A minibinder against the human herpesvirus 6B deneddylase domain

A histidine on a strand, its ring and backbone both within reach of a partner, marks one edge of this site on the large tegument protein deneddylase (Peptidase C76 domain) of human herpesvirus 6B. Every structure and binding outcome here is a model's prediction, with nothing measured in the laboratory.

Target sequence: IITSSTNQNDSKYGPRAGKQCMSNSFSFLHTVYLNGINNSLNAGTIDAIMEEGYHLDTASTLALMLDNSDSQDYRLLTEIPRRIHSRYGVTQHELSRPFNGTLDTQKIDNEVYFGLIDFILYGKTKNCPAFAVITIGVLSRAIFFLNNTLYLFDSHPTEREATAAIYICQDIEEAYELLTAHGTEGFYYDASFIFFIETSNLSLSSHDAELLILKTYKD

Starting binder, 91 residues: HRYREYFSNEELLKLAKRLSRKFKESGGRLNRRTYNYFEILVHYLARYFDNKSIEELFDILNSSDSVTNDDYVKIADELIKILKKLIREEQ

Predicted structure:
Amino acid sequence: IITSSTNQNDSKYGPRAGKQCMSNSFSFLHTVYLNGINNSLNAGTIDAIMEEGYHLDTASTLALMLDNSDSQDYRLLTEIPRRIHSRYGVTQHELSRPFNGTLDTQKIDNEVYFGLIDFILYGKTKNCPAFAVITIGVLSRAIFFLNNTLYLFDSHPTEREATAAIYICQDIEEAYELLTAHGTEGFYYDASFIFFIETSNLSLSSHDAELLILKTYKD
Amino acid sequence: HRYREYFSNEELLKLAKRLSRKFKESGGRLNRRTYNYFEILVHYLARYFDNKSIEELFDILNSSDSVTNDDYVKIADELIKILKKLIREEQ
Repeated sequence: IITSSTNQNDSKYGPRAGKQCMSNSFSFLHTVYLNGINNSLNAGTIDAIMEEGYHLDTASTLALMLDNSDSQDYRLLTEIPRRIHSRYGVTQHELSRPFNGTLDTQKIDNEVYFGLIDFILYGKTKNCPAFAVITIGVLSRAIFFLNNTLYLFDSHPTEREATAAIYICQDIEEAYELLTAHGTEGFYYDASFIFFIETSNLSLSSHDAELLILKTYKD
Repeated sequence: HRYREYFSNEELLKLAKRLSRKFKESGGRLNRRTYNYFEILVHYLARYFDNKSIEELFDILNSSDSVTNDDYVKIADELIKILKKLIREEQ
């Protein structure tokens, strides 16, 4: 487990404190896309992820207001701007079709319906790195899938860990238990994969991208 | 630089003017959500603009137990003045 100095309930996030988990989850995946996972496994980078998450949550909220759109208090993944501005330029993204269902596998009339456990297995067995956001109720978290490892990001304070943290999971059961620790039977999940579209700044090495991100967030 | 990652000062001014107009036209009968949007905007600016005048507006919003619609009008009008000044200084 990699811990940090803050969580999404910190009062420094003002009127949006406690409501940013979608944007924080996206920010983790965006940071991993730009930096690589190995450069993200430290408290300083997690703190920067949380700061970007706050900025993105506020930007998403204000953009909806500029468009005179009705929205709920918690951001939906589809409400994250398609163009993400950073010092590296503009990153665009696309979402997979939504996956949803119960937490466990369901079999009805010889058909198998995807539960959360099946979604995690599907992500783990992909032949390429995968970026996913998973929402249960209002709790949004992220998983980055690389090879046989699952990197779960959770910005909520929990009984297990008071700070925003990255969990390094070796199997799907570990990730499933971390995601469901707060839930009860009968809960539903929603999930999507994120496909980041390359920008002109993606030619930078992961090392150079990390240095630039760290420099920006420390100022 | 950081406060412009998603919005220009002109876009932020547009937001402030829209909210000010809503406060003035409502006579105090706005949905609490509209007031919350204004508080989100002011908090964002106070955090990222490093501007003492904006920070003072944020402090006013958070120090009173009974911020009225008229108070929101006054604060919004002052924010508009600050943003107009910042836009002029860019040019």

That histidine is target H85. Nearby, a target helix displays Y54, H55, T58, A59, T61, L62, M65 and L66, flanked by a loop carrying P15 and R16. The binder's N-terminal loop reaches both strand and helix, its first helix meets the hydrophobic end of the target helix, and its second helix contacts both that helix and the P15 loop. Each mutant is made from, and compared with, the best design so far, called the template.

1. R47V ranks about level with the template and is not kept. In the binder's second helix, R47 forms a salt bridge with target E51, hydrogen-bonds to the backbone of target K12 and leans on target Y54. The short valine holds no lasting contact, which suggests that the arginine's polar links bring little net benefit.

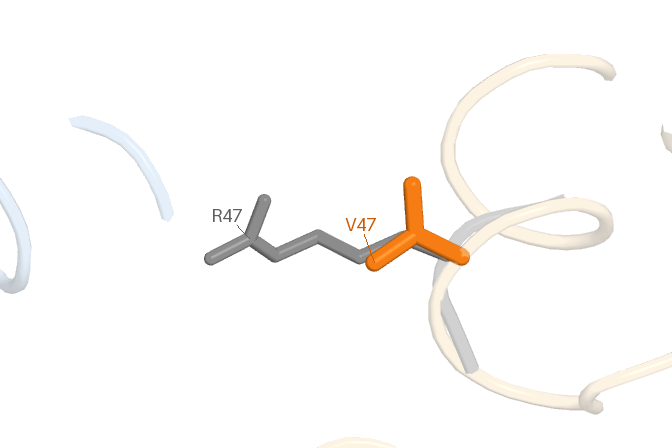
R47V, with the old binder overlaid on the new pose, the old side chain gray and the new one orange; target residues, blue in close-ups, are too distant to appear here. Throughout, dashed lines are the polar contacts of just the one model drawn; the text goes by what most predictions agree on, which may be fewer bonds.

2. Y6F comes out behind in the prediction. Binder loop residue Y6 sits against target H55, A59, I84 and H85 and hydrogen-bonds to the H85 backbone. Phenylalanine contacts target H55, L56 and A59 on the helix but lets go of the strand. Since the side chains differ only by a hydroxyl, that group probably ties the ring to the strand.

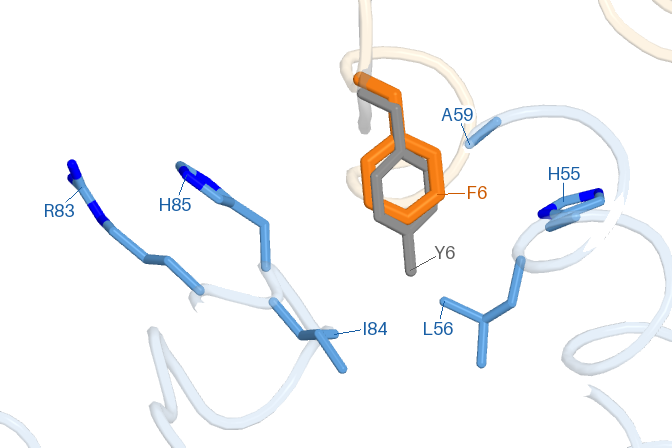
Y6F with target H55, L56, A59, R83, I84 and H85.

3. E39Q makes no appreciable difference to the ranking, so the template stands. Glutamate and glutamine both just graze target P15 from the binder's second helix. Although neighboring contacts shift, the charge at this peripheral position appears unimportant.

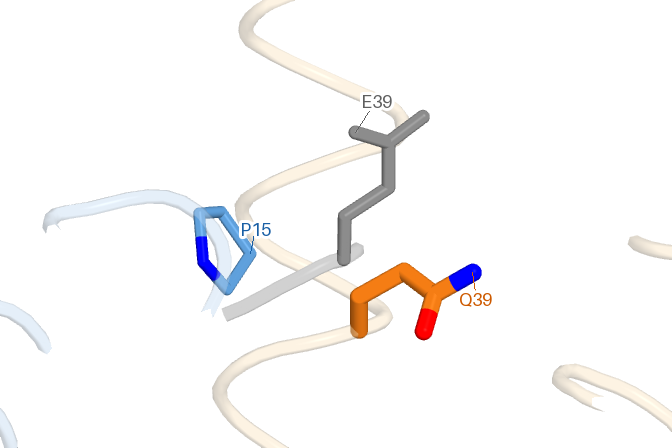
E39Q beside target P15.

4. Y6K is predicted to diminish binding. The model cannot place this mutant reliably, so the lysine's contacts are unknown. A flexible, charged chain is plausibly a poor substitute for a ring that spans target A59 and H85 while presenting a hydroxyl to the strand.

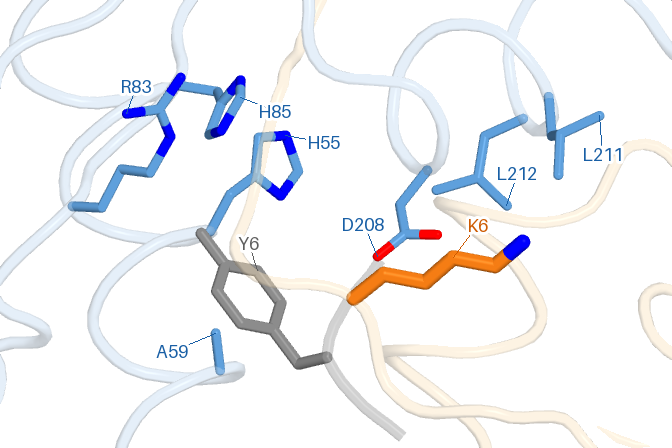
Y6K with target residues including H55, A59, R83 and H85.

5. For E5K/L41R, the predicted effect is strongly negative. In the template, binder loop residue E5 rests on target H85, and L41 in the second helix meets target L62. No dependable pose emerges for the mutant. Putting a charge against a hydrophobic leucine is a likely cost, but it cannot be separated from the charge reversal in the loop.

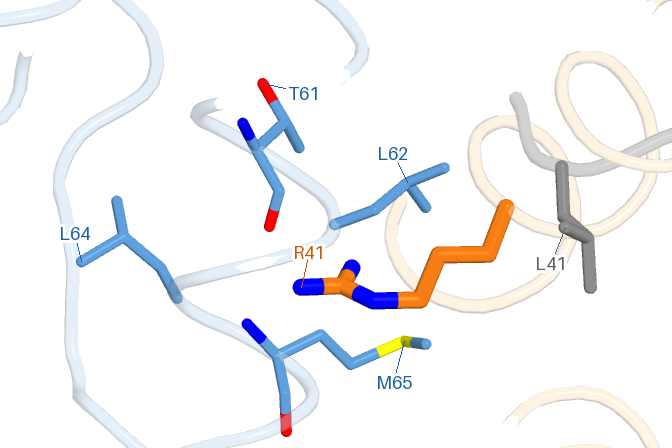
L41R overlaid on the template's pose, with target T61, L62, L64 and M65.

6. I40E ranks worse than the template. From the binder's second helix, I40 bridges target P15 and R16 in the loop and T61 in the helix. The mutant's placement is uncertain. Partly burying a carboxylate may cost more than any attraction to target R16 can repay.

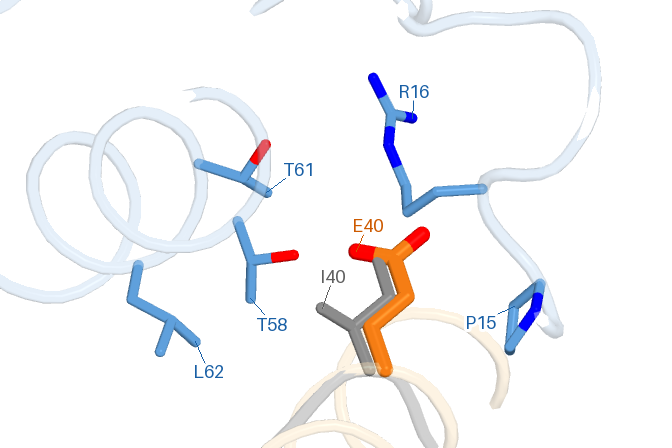
I40E with target P15, R16, T58, T61 and L62.

7. L19I is computed to be roughly neutral and is not adopted. Either isomer reaches target M65 from the binder's first helix, so this contact seems to tolerate different branching. Elsewhere, binder I40 picks up target L62, while binder R33 loses its hydrogen bond to the target S71 backbone.

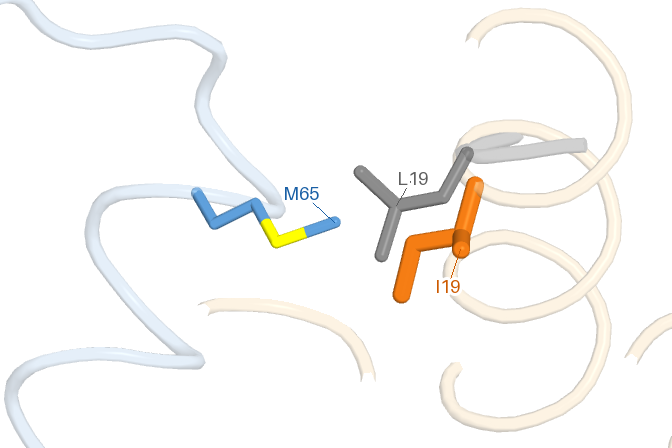
L19I beside target M65.

8. R18F/L41K comes out far behind in the prediction. Binder R18, in the first helix, hydrogen-bonds to the backbone of target M65 and L66 in the template, while binder L41 covers target L62. The mutant has no trustworthy pose. A positive charge at position 41 is shared with mutant 5 and is the natural suspect, though neither mutant isolates it.

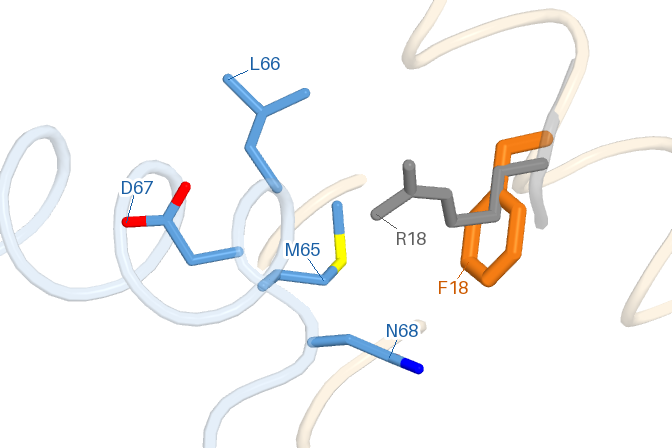
R18F overlaid on the template's pose, with target M65, L66, D67 and N68.

9. F7R leaves the ranking essentially unchanged, and phenylalanine stays. The binder loop's F7 lies across target A59, L62, A63 and L66, whereas arginine only brushes L62 and A63. New contacts, from the binder Y44 backbone to target Y54 and from binder F58 to target P15, may offset the lost hydrophobic cover.

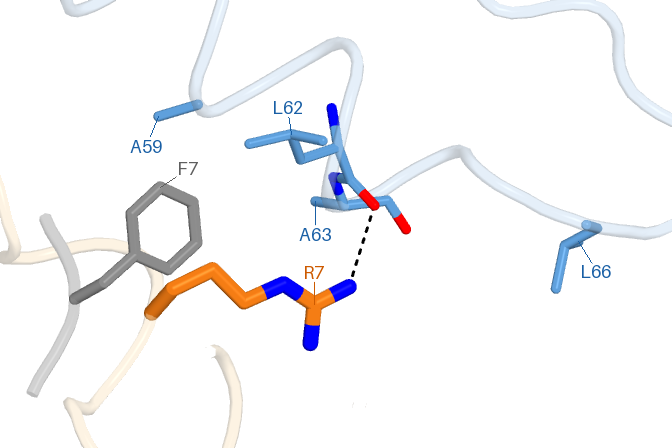
F7R with target A59, L62, A63 and L66.

10. R33Q ranks alongside the template and is set aside. Arginine, early in the binder's second helix, hydrogen-bonds to the target S71 backbone, while glutamine makes only glancing contact with target D73. The link to this polar target loop looks dispensable.

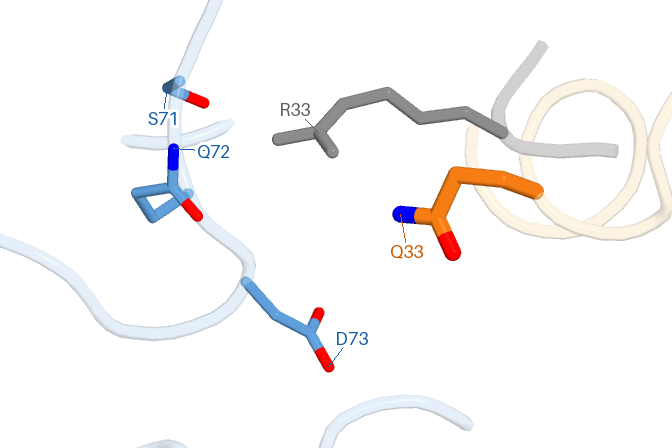
R33Q with target S71, Q72 and D73.

11. Y3R/Y37N comes out ahead in the prediction and becomes the template. Binder loop position 3 has no stable target contact before or after. In the second helix, Y37 touches target T61 and M65, and the smaller asparagine keeps only M65. Binder R33 gains a salt bridge to target D73 and binder N36 meets target P15, although binder L19 loses target M65. Removing the bulky ring may let the helix settle differently, but neither change can be credited alone.

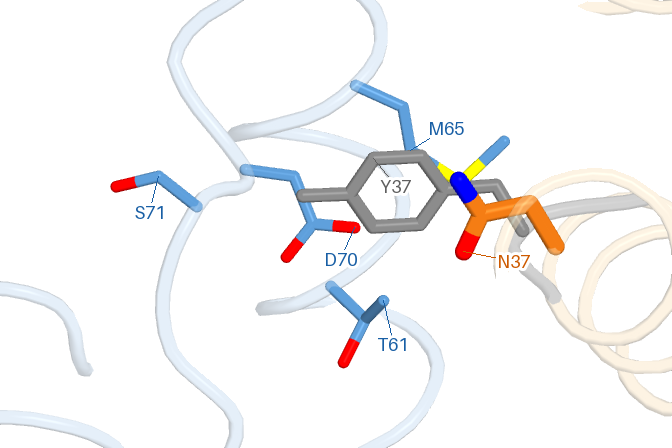
Y37N with target T61, M65, D70 and S71.

12. The predicted effect of E5Y is negligible, so it is not carried forward. Binder loop residue E5 has no persistent contact in this template, and tyrosine adds one with target H85. Other contacts come and go, including loss of the salt bridge from binder R33 to target D73, so the gains and losses may cancel.

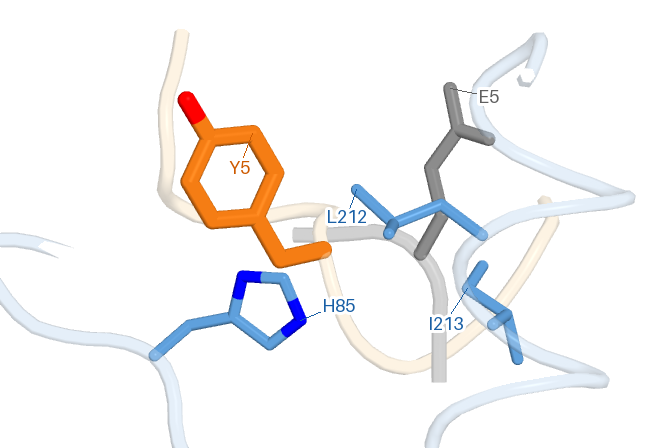
E5Y with target H85, L212 and I213.

13. R2Q/R33E ranks about the same, leaving the template in place. Binder loop position 2 stays clear of the target with either residue. Binder R33 bonds to the target Q72 backbone and pairs with target D73, but also lies near the like charge of target R75. Glutamate disengages from all of them, perhaps shedding attraction and repulsion together.

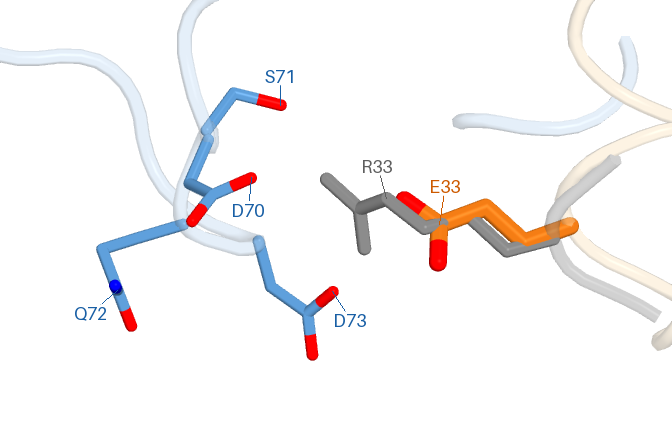
R33E with target D70, S71, Q72 and D73.

14. R18M/R47Y is predicted to boost binding, and both changes enter the template. Binder R18 hydrogen-bonds to target N68 and the M65 backbone, whereas methionine merely skims M65. At binder position 47, tyrosine stays against target H55 but gives up arginine's hydrogen bond to it and the salt bridge to target E51. Binder N37 gains a hydrogen bond to target D70. Fewer charges may need to shed water on binding, but the contacts offer no clear explanation and the changes are not tested separately.

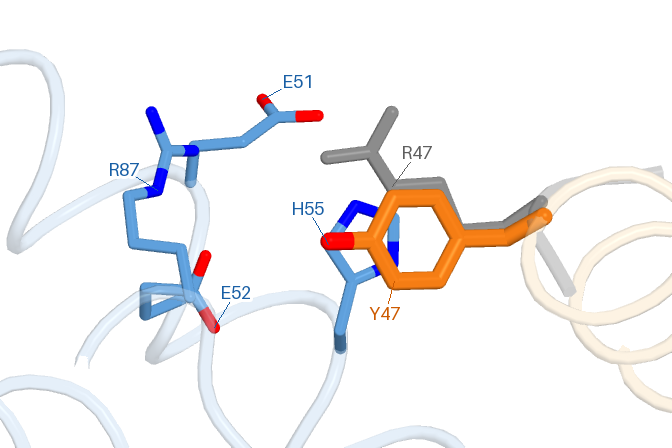
R47Y with target E51, E52, H55 and R87.

15. N36D is computed to be favorable and is kept. Both side chains lie against target P15 from the binder's second helix, and no other contact changes, so the contacts do not explain the gain. Longer-range attraction to target R16 is one untested possibility.

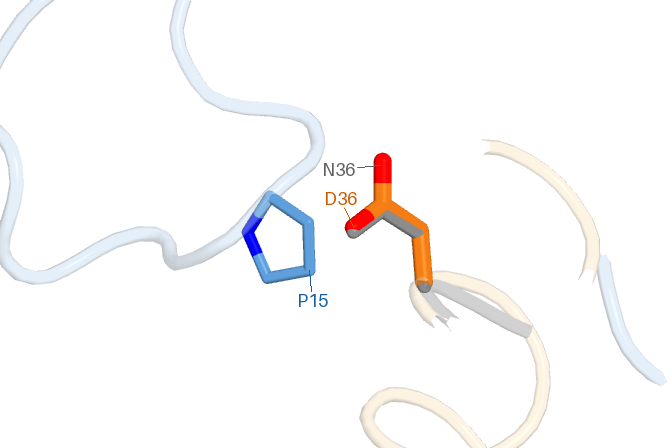
N36D beside target P15.

16. Y47E ranks better and gives the new template. Tyrosine rests against target H55, which glutamate hardly reaches. Binder loop residue R4 now contacts H55 and hydrogen-bonds to the target H85 backbone, while binder I40 loses target T61. The benefit may be indirect, with the departing ring leaving room for R4, since glutamate has no obvious attraction to nearby target E51 and E52.

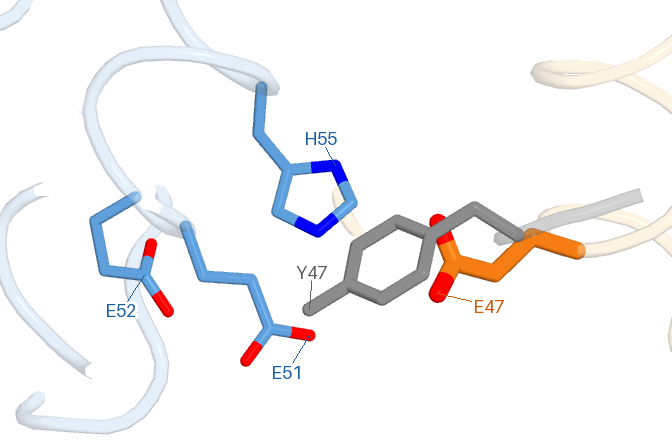
Y47E with target E51, E52 and H55.

17. R3N/F7M is computed to be highly unfavorable. Binder position 3 trades a faint contact with target H85 for one with target H55. Methionine keeps only L62 of the target patch that F7 covers, and binder R4 loses its links to target E52, H55 and H85. Because F7R is tolerated in an earlier template, loss of the ring alone is a doubtful explanation; either change, or both, may rearrange the loop.

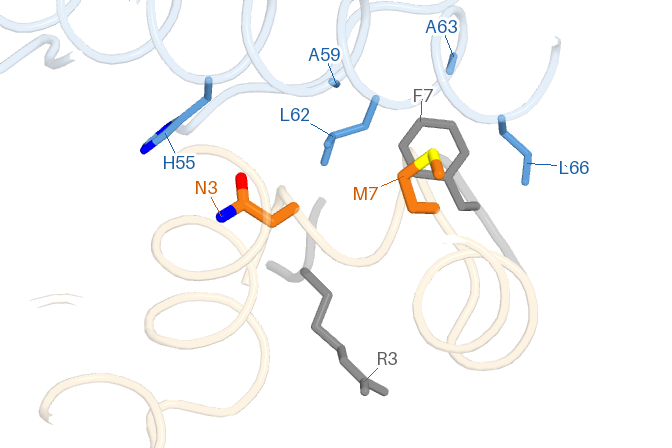
F7M and R3N with target H55, A59, L62, A63 and L66.

18. Y6S/E47H is predicted to diminish binding sharply. Serine retains none of binder Y6's contacts with target A59, P81 and H85, including the backbone hydrogen bond. Histidine at binder position 47 only grazes target E51 and H55, much as glutamate grazes H55. Binder R4 also leaves target H55, and the binder E5 backbone releases target H85. The earlier position 6 mutants point toward the lost tyrosine, although E47H may contribute.

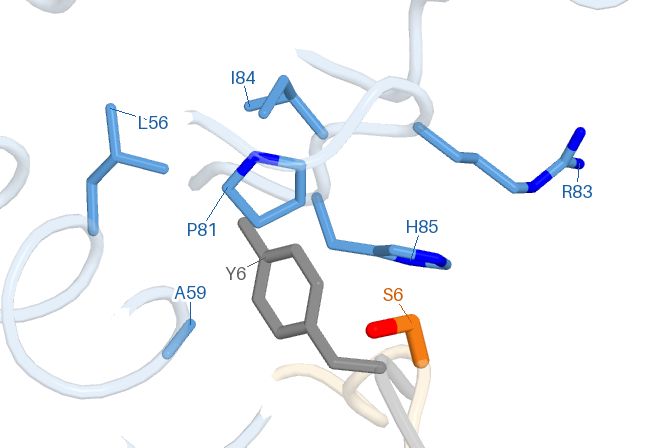
Y6S with target L56, A59, P81, R83, I84 and H85.

The best design overall is mutant 16, which differs from the start by Y3R/R18M/N36D/Y37N/R47E. It ranks far better than the starting binder, and its interface is predicted with confidence.

Final sequence: HRRREYFSNEELLKLAKMLSRKFKESGGRLNRRTYDNFEILVHYLAEYFDNKSIEELFDILNSSDSVTNDDYVKIADELIKILKKLIREEQ

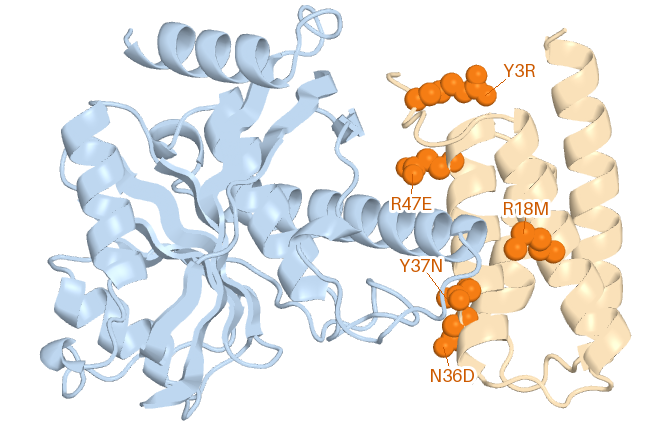
The final complex, with the target pale blue, the binder pale orange and the side chains that differ from the start as orange spheres.

The predictions favor a binder whose loop joins the target's H85 strand to the neighboring helix. Tyrosine at binder position 6 has the clearest support, offering a ring for target A59 and a hydroxyl for the H85 backbone; even phenylalanine falls short. In the final model, binder R4 reinforces this region through target E52, H55 and H85, though it is never changed directly. Binder F7 covers target A59, L62, A63 and L66, with mixed evidence on whether its ring is needed.

Along the target helix, the predictions favor nonpolar side chains: binder I40 between target P15 and T58, and binder L15, L19 and L41 over target L62, M65 and L66, with isoleucine also acceptable at 19. Binder H43 and Y44 meet target Y54 and T58, respectively, but remain untested. Around this core, the preferred binder residues are aspartate at 36 and glutamate over tyrosine at 47, while R3, M18 and N37 are supported only as parts of paired changes. Salt bridges from binder positions 33 and 47 appear optional. The predictions argue against replacing binder Y6 or putting glutamate at 40 and, less directly, against a positive charge at 41 or changes that pull binder R4 off the target.